Engineer: The target is an Amphi-Trp domain-containing protein, and the site spans its strands, nearby loops and a helix.

Target sequence: MTHADSGPAGGEDRRDAALDAIPPIERVVSDGRLRITRRFHGLTLEQAVRYLEHLGGERRDERTVEGAGWRARLTTSKAAVGPSYRLTEVTVTWTGEEAVVDPLVRRFQRKAFRAPG

Starting minibinder, 93 residues: SRQERLYKRAYRKIQRLTQELFSIVREAKNGEGGFDKIMRKLDRLLRKLDELIEDIEKNAAKSPRFDKLLKILRFNKRYRRDFKEQYYELFGQ

Here is the predicted structure of the unmutated complex.
């Protein structure tokens, strides 16, 4: 499974210089530890925390959830999607053991995909 | 004026493209349309977004209101790209 956008979609995105100013989705492995960052549109901070708690996490502060072998840090923003519409965007960065984090992120993605909005 | 007509046309087109994006997302989340159809709709939407961006960049006078429309279009492209990647990861074969 690949998270890299290096094929034809990567070629198409080079025409969008302003899009390149936004940090990319990343997956980095170093010394058996994995860091994954993903953006979720239409999801609130509290929904994201609830999903992480359902997956075995405990909230440590407003923006941090930790579980066995993993940690998630969350940031949120709002962006205009239409002239009179704004949408919440949650960015989650997981760190931890690769064997723990990979399946956790996939489970979170499934929960977030089925969320309203 | 020509600039006012361009702005109004771009504004209405952004509204339509945003609704198209949300419709595709809703269709995909509901399990409708099939994988290939959803992917084709996302690809067509990118072309429409790019065409409108190019139209504004080529024809609009520099102004804060046109800059705002371009920012909205760039966000729609990012949302579309992020959604396409997630959809492919979950349902691609």
């Amino acid at each position: 499974m690949t998270h890299a956008d290096s094929g034809p979609a990567g070629g198409e995105d080079r025409r969008d210089a302003a899009l390149d100013a936004i940090p990319p989705i990343e997956r980095v492995v170093s010394d058996g530890r994995l860091r994954i960052t993903r953006r979720f549109h239409g999801l609130t901070l509290e929904q994201a925390v609830r999903y992480l708690e359902h997956l075995g996490g405990e909230r440590r502060d407003e923006r941090t959830v930790e579980g066995a072998g993993w940690r998630a840090r969350l940031t949120t923003s709002k962006a205009a999607v239409g002239p009179s519409y704004r949408l919440t965007e949650v960015t989650v960065t997981w760190t931890g053991e690769e064997a723990v984090v990979d399946p956790l992120v996939r489970r979170f993605q499934r929960k977030a995909f089925r969320a309203p909005g | 004026s020509r600039q006012e007509r361009l702005y109004k046309r771009a504004y209405r087109k952004i509204q339509r493209l945003t609704q198209e994006l949300f419709s595709i997302v809703r269709e995909a989340k509901n399990g409708e349309g099939g994988f290939d159809k959803i992917m084709r709709k996302l690809d067509r939407l990118l072309r429409k977004l790019d065409e409108l961006i190019e139209d504004i960049e080529k024809n609009a006078a520099k102004s804060p209101r046109f800059d705002k429309l371009l920012k909205i279009l760039r966000f729609n492209k990012r949302y579309r790209r992020d959604f396409k990647e997630q959809y492919y990861e979950l349902f691609g074969q």

How do they meet?

Analyst: Every structure and binding outcome here is predicted, and none is measured. Binder helices 1 and 3 face the target's strand residues Arg38 to His41, its stretch from Ala79 to Glu89, and the helix bearing Gln109 and Phe113. Each candidate is built on the baseline, the best design so far, and compared with it.

Engineer: If F22H/L46M/Q86K goes into the binder, is the complex more or less stable?

Analyst: Much less stable, by prediction. Binder Phe22 lies against target Val81, and Leu46 against target Glu12, but neither replacement holds a contact. Lys86 keeps the hydrogen bond to the backbone of target Arg39 and adds contact with Gln109. The binder shifts, and its Asp82 loses a hydrogen bond to target His41. Lost hydrophobic packing may contribute, though no substitution is isolated.

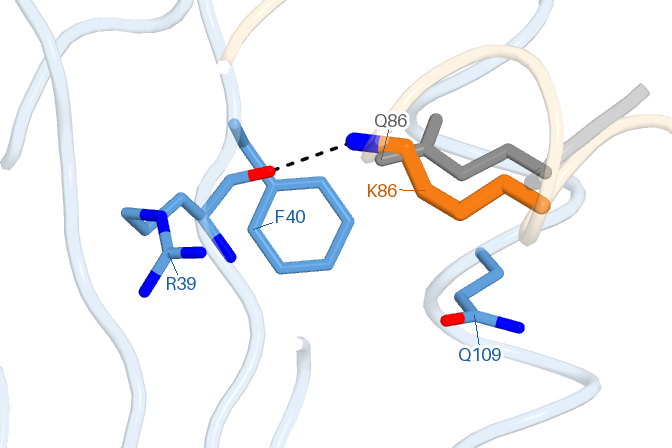
Q86K, with the old side chain in gray, the new one in orange, and target Arg39, Phe40 and Gln109 in blue. Here and below, any dashes link polar atoms that lie close in one sampled model; the discussion ignores those that don't recur across predictions.

Engineer: How would Y79A/D82S/L90Y change the interaction?

Analyst: It is expected to change little. Binder Ala79 keeps tyrosine's contact with target His41 but loses Leu87. Ser82 gives up a salt bridge to target Arg39 and a hydrogen bond to His41. Tyr90 stays on target Phe113 and adds a hydrogen bond to Arg114, while binder Gln19 gains one to target Tyr85. Gains may offset losses in the shifted pose. The baseline stays.

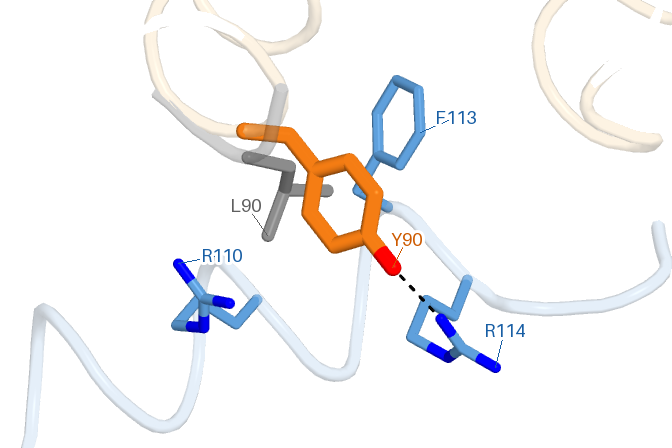
L90Y near target Arg110, Phe113 and Arg114, with the old binder laid onto the new pose.

Engineer: What does K29R do to binding?

Analyst: Nothing notable; predicted binding holds steady, so lysine stays. Both long, positive side chains rest on target Phe113. Lysine hydrogen-bonds to the target backbone at Ala115 and Gly117, whereas arginine does so at Phe113, apparently an even trade.

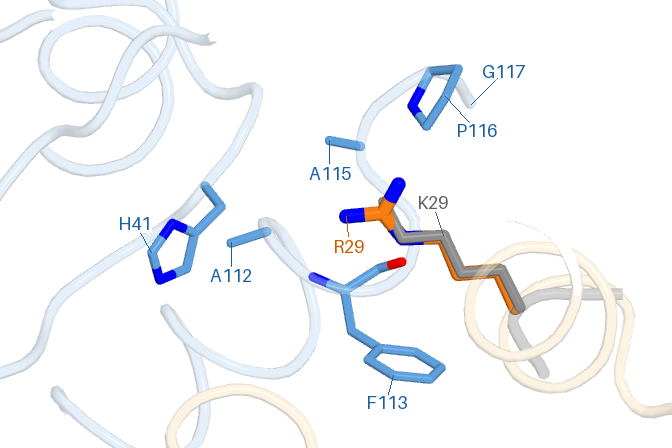
K29R beside target Phe113, Ala115 and Gly117.

Engineer: Does Y11A/Q19M/Y87M leave affinity intact?

Analyst: Yes, modelled affinity is intact, and the baseline is unchanged. Binder Ala11 only grazes target Pro83, where tyrosine packs. Met19 reaches target Tyr85, unlike the glutamine it replaces, and Met87 preserves contact with target Phe113. In this combination, neither binder tyrosine seems essential.

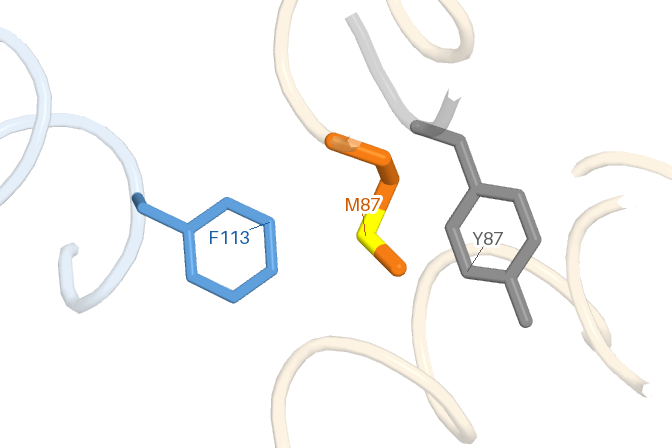
Y87M beside target Phe113.

Engineer: Evaluate Q15E/F75N/R81E against the baseline.

Analyst: It is predicted to outperform the baseline, and all three substitutions carry forward. Binder Asn75 loses phenylalanine's contact with target His41, keeps Ala79 and Val81, and hydrogen-bonds to the Ala80 backbone. Position 15 stays on target Pro83, while Glu81 gives up arginine's salt bridge to target Asp13 and contact with Leu19. An amide suits exposed strand backbone, which may explain the gain, but the credit belongs to the set.

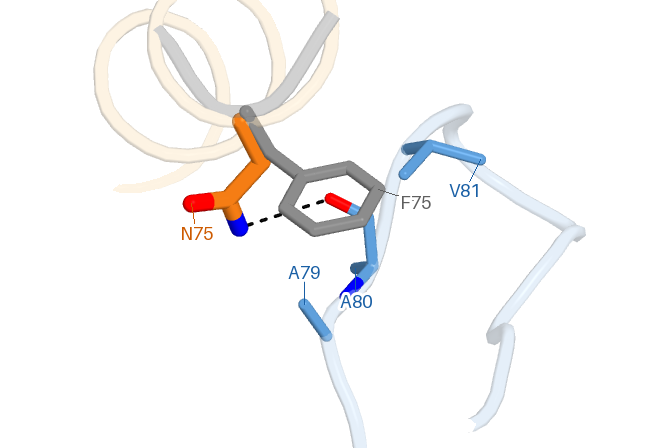
F75N near target Ala79, Ala80 and Val81, with the old binder laid onto the new pose.

Engineer: Would the T18V variant bind less well than the baseline?

Analyst: No, about as well in the prediction, and Thr18 stays. This helix 1 threonine hydrogen-bonds to the backbone of target Val81 and touches Gly82 and Tyr85. Valine lacks the hydroxyl and only brushes them. That bond may be dispensable, or offset as binder Asn76 settles against target Val81.

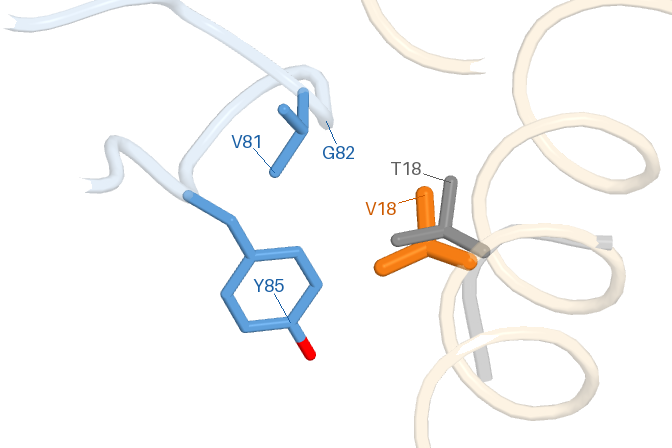
T18V beside target Val81, Gly82 and Tyr85.

Engineer: With R74K, is the complex more or less stable?

Analyst: About equally stable, as computed, so the baseline stands. Neither side chain holds a lasting target contact from this helix 3 position, and the charge is conserved, which probably explains the indifference.

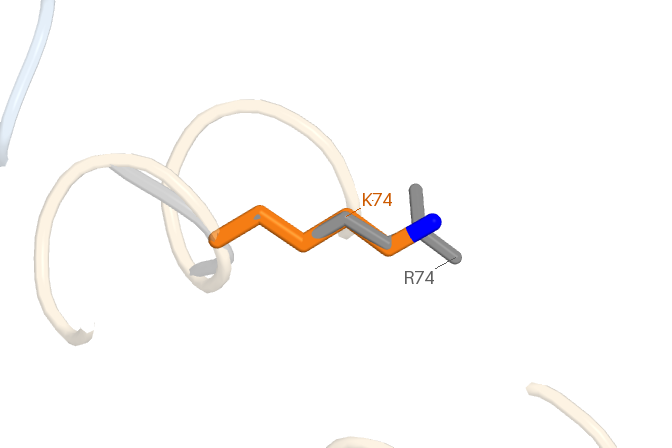
R74K, with the old binder laid onto the new pose and no target residue near enough to draw.

Engineer: How would N76Q change the interaction?

Analyst: It is predicted to strengthen it, and Gln76 joins the baseline. Both amides hydrogen-bond from helix 3 to the backbone of target Val81, but glutamine also packs against that valine, while binder Asn75 lets go of it. The extra methylene plausibly lets one side chain supply both polar and nonpolar contact.

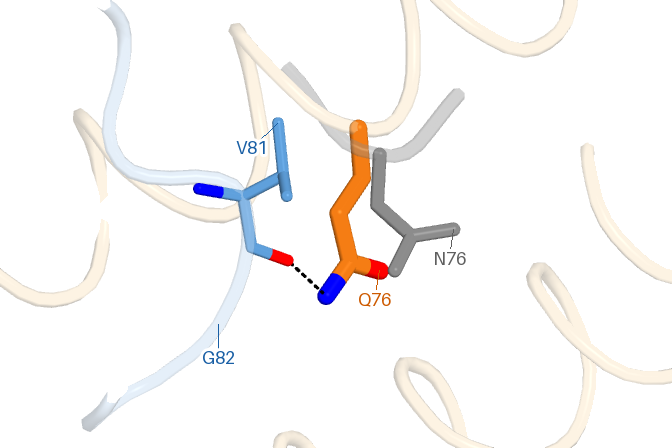
N76Q beside target Val81 and Gly82.

Engineer: What does I14L/N75T/Y79T do to binding?

Analyst: It greatly weakens predicted binding and is dropped. Binder Leu14 still meets target Pro83. Thr75 touches target Ala79 and Ala80 but lacks asparagine's backbone hydrogen bond. Thr79 keeps target His41 and trades Leu87 for Val81. Either short, branched threonine could fit poorly against these strands; this candidate cannot separate the effects.

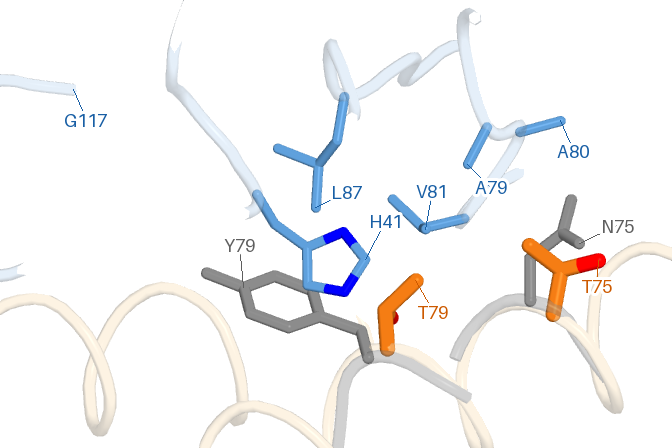
Y79T and N75T among target His41, Ala79, Ala80, Val81 and Leu87.

Engineer: Does K29Q/F83I/E89M leave affinity intact?

Analyst: No, computed affinity drops sharply, so the baseline stays. Replacing binder Glu89 removes a salt bridge to target Arg38 and a hydrogen bond to Gln109, although methionine still touches the latter. Binder Ile83 scarcely reaches target Phe113, where phenylalanine packs. Gln29 stays on Phe113 and moves its backbone hydrogen bond there from target Ala115. Lost charge pairing and aromatic packing are both plausible causes.

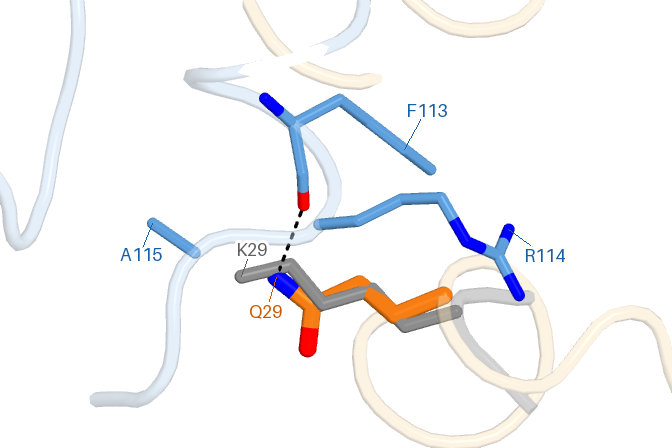
K29Q near target Phe113, Arg114 and Ala115, with the old binder laid onto the new pose.

Engineer: Evaluate how Q19V/K29Y/R74W affects this binder.

Analyst: It is expected to underperform the baseline and is not kept. Binder Val19 loses glutamine's hydrogen bond to target Tyr85. Tyr29 spreads over target Phe113, Arg114 and Ala115, bonding to the backbone at Arg114 instead of Ala115. Trp74 gains contact with target Arg15. The added aromatic packing does not yield a net benefit, and the contacts don't single out a cause.

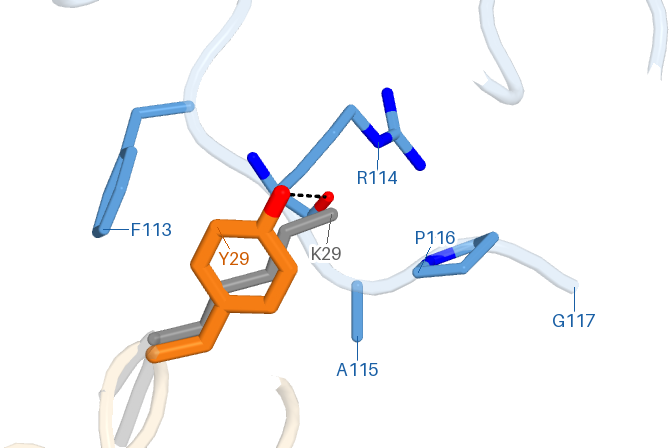
K29Y beside target Phe113, Arg114 and Ala115.

Engineer: Would the R78W variant bind less well than the baseline?

Analyst: Yes, far less well by prediction, so Arg78 stays. From helix 3, it forms a salt bridge with the target's Glu89 and lies against target Ile22 and Arg39, despite the latter's like charge. Tryptophan merely skims target Ala18 and Pro23, and the binder shifts, loosening contacts at its positions 29, 75 and 82. This spot seems to need a flexible, positive side chain.

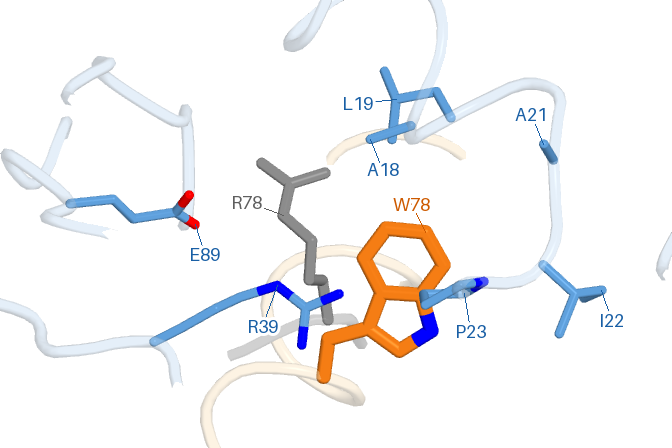
R78W among target Ala18, Ile22, Pro23, Arg39 and Glu89.

Engineer: If D82W goes in, is the complex more or less stable?

Analyst: The modelled complex is much less stable, and Asp82 stays. Aspartate makes a salt bridge with target Arg39 and a hydrogen bond with His41. Tryptophan replaces these with packing along target Arg39 to His41 and a bond to the Arg39 backbone, which binder Gln86 loses. Since serine is tolerated here in an earlier combination, bulk displacing the binder may matter as well as lost charge.

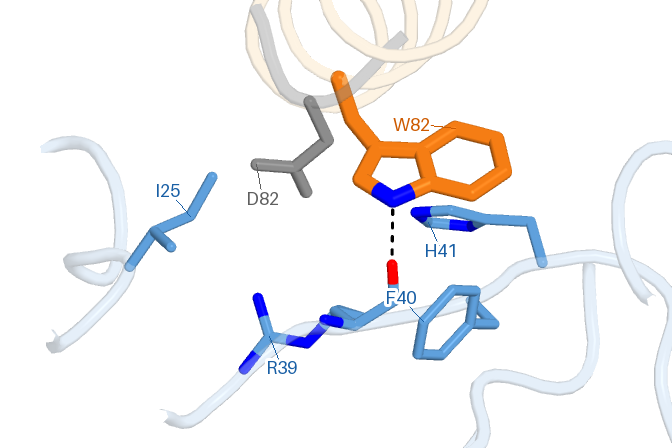
D82W among target Ile25, Arg39, Phe40 and His41.

Engineer: How would Y79T alone change the interaction?

Analyst: It is predicted to weaken it greatly, so Tyr79 stays. Threonine still touches target His41 and Leu87, but the pose moves: binder Ile14 leaves target Pro83, and Thr18 no longer packs against target Gly82 and Tyr85. This substitution could account for the I14L/N75T/Y79T result. Yet alanine is tolerated here alongside D82S/L90Y, so losing the ring is an incomplete explanation. Threonine's branching or polarity may fit badly, or alanine's partners may compensate.

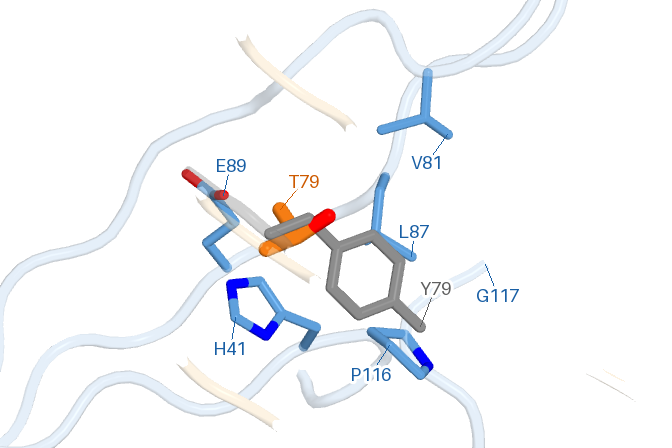
Y79T among target His41, Val81 and Leu87.

Engineer: What does I72F/N75K/L90W do to binding?

Analyst: It severely weakens computed binding and is set aside. Binder Ile72 covers target Ala80 to Gly82, whereas phenylalanine meets only Gly82. Lys75 leaves the strand for salt bridges with target Asp16 and Asp20, and Trp90 trades target Arg110 for Phe40. Binder Gln76 also loses its hydrogen bond to target Val81. A loosened hold on that strand is a likely cause, though the substitutions act together.

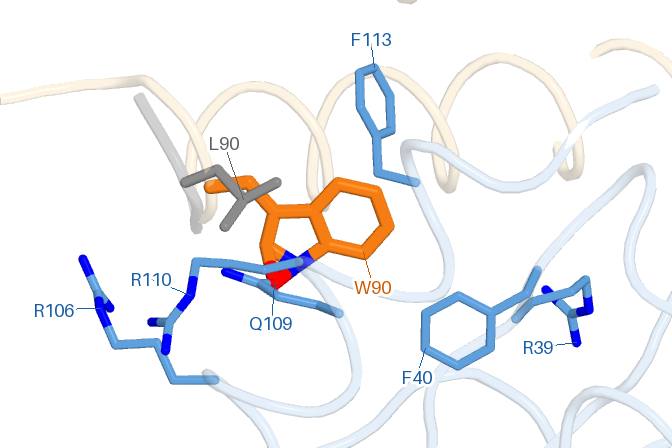
L90W among target Phe40, Gln109, Arg110 and Phe113.

Engineer: Does E85L leave affinity intact?

Analyst: Predicted affinity actually increases, and Leu85 enters the baseline. Binder Glu85, on helix 3, makes only glancing contact with target Ile25, whereas leucine rests against target Arg38. Arginine has a hydrocarbon stem beneath its charged tip, so a nonpolar neighbour may serve better than a glutamate that forms no salt bridge with it.

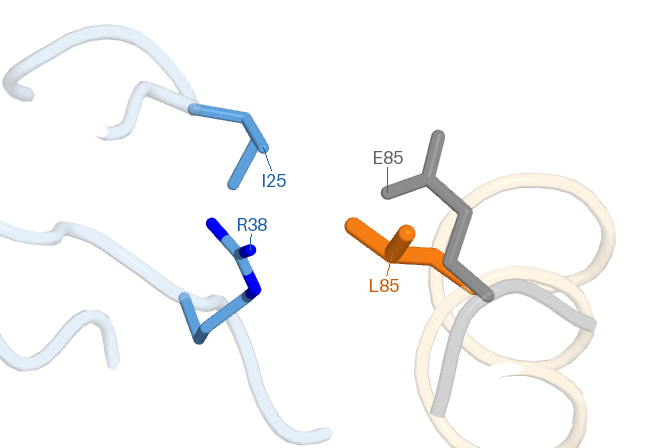
E85L beside target Ile25 and Arg38.

Engineer: Which design comes out best overall?

Analyst: The one carrying Q15E/F75N/N76Q/R81E/E85L. It is predicted to bind far better than the start, with a confidently modelled interface.

Final sequence: SRQERLYKRAYRKIERLTQELFSIVREAKNGEGGFDKIMRKLDRLLRKLDELIEDIEKNAAKSPRFDKLLKILRNQKRYREDFKLQYYELFGQ

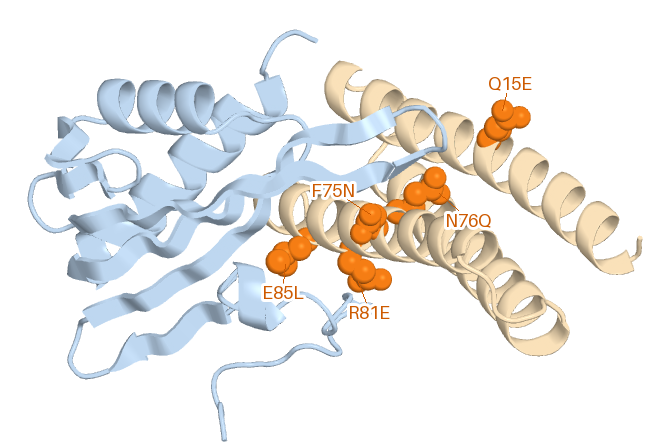
The whole final complex, with the target pale blue, the binder pale orange, and side chains that differ from the start as orange spheres.

Engineer: What does this target want from a binder?

Analyst: The predictions favor a helix 3 that follows the target's Ala79 to Gly82 strand, with nonpolar Ile72 for packing and amides at 75 and 76 for backbone hydrogen bonds. Gln76 has support on its own, Asn75 only within a set. Further along, they favor positive binder Arg78 facing target Glu89, Tyr79 against target His41 and Leu87, a small residue such as Asp82 by target Arg39, and nonpolar Leu85 on target Arg38.

Less directly, they support binder Glu89 pairing with target Arg38, hydrophobic binder residues at 83, 87, 90 and 91 around target Phe113, and Phe22 from helix 1 on target Val81, Tyr85 and Leu87. Binder positions 18, 29 and 74 accept conservative substitutions.

They disfavor tryptophan at binder 78 or 82, threonine at 79, and combinations that surrender the strand hydrogen bonds. New contacts from a larger side chain are no assurance of better predicted binding.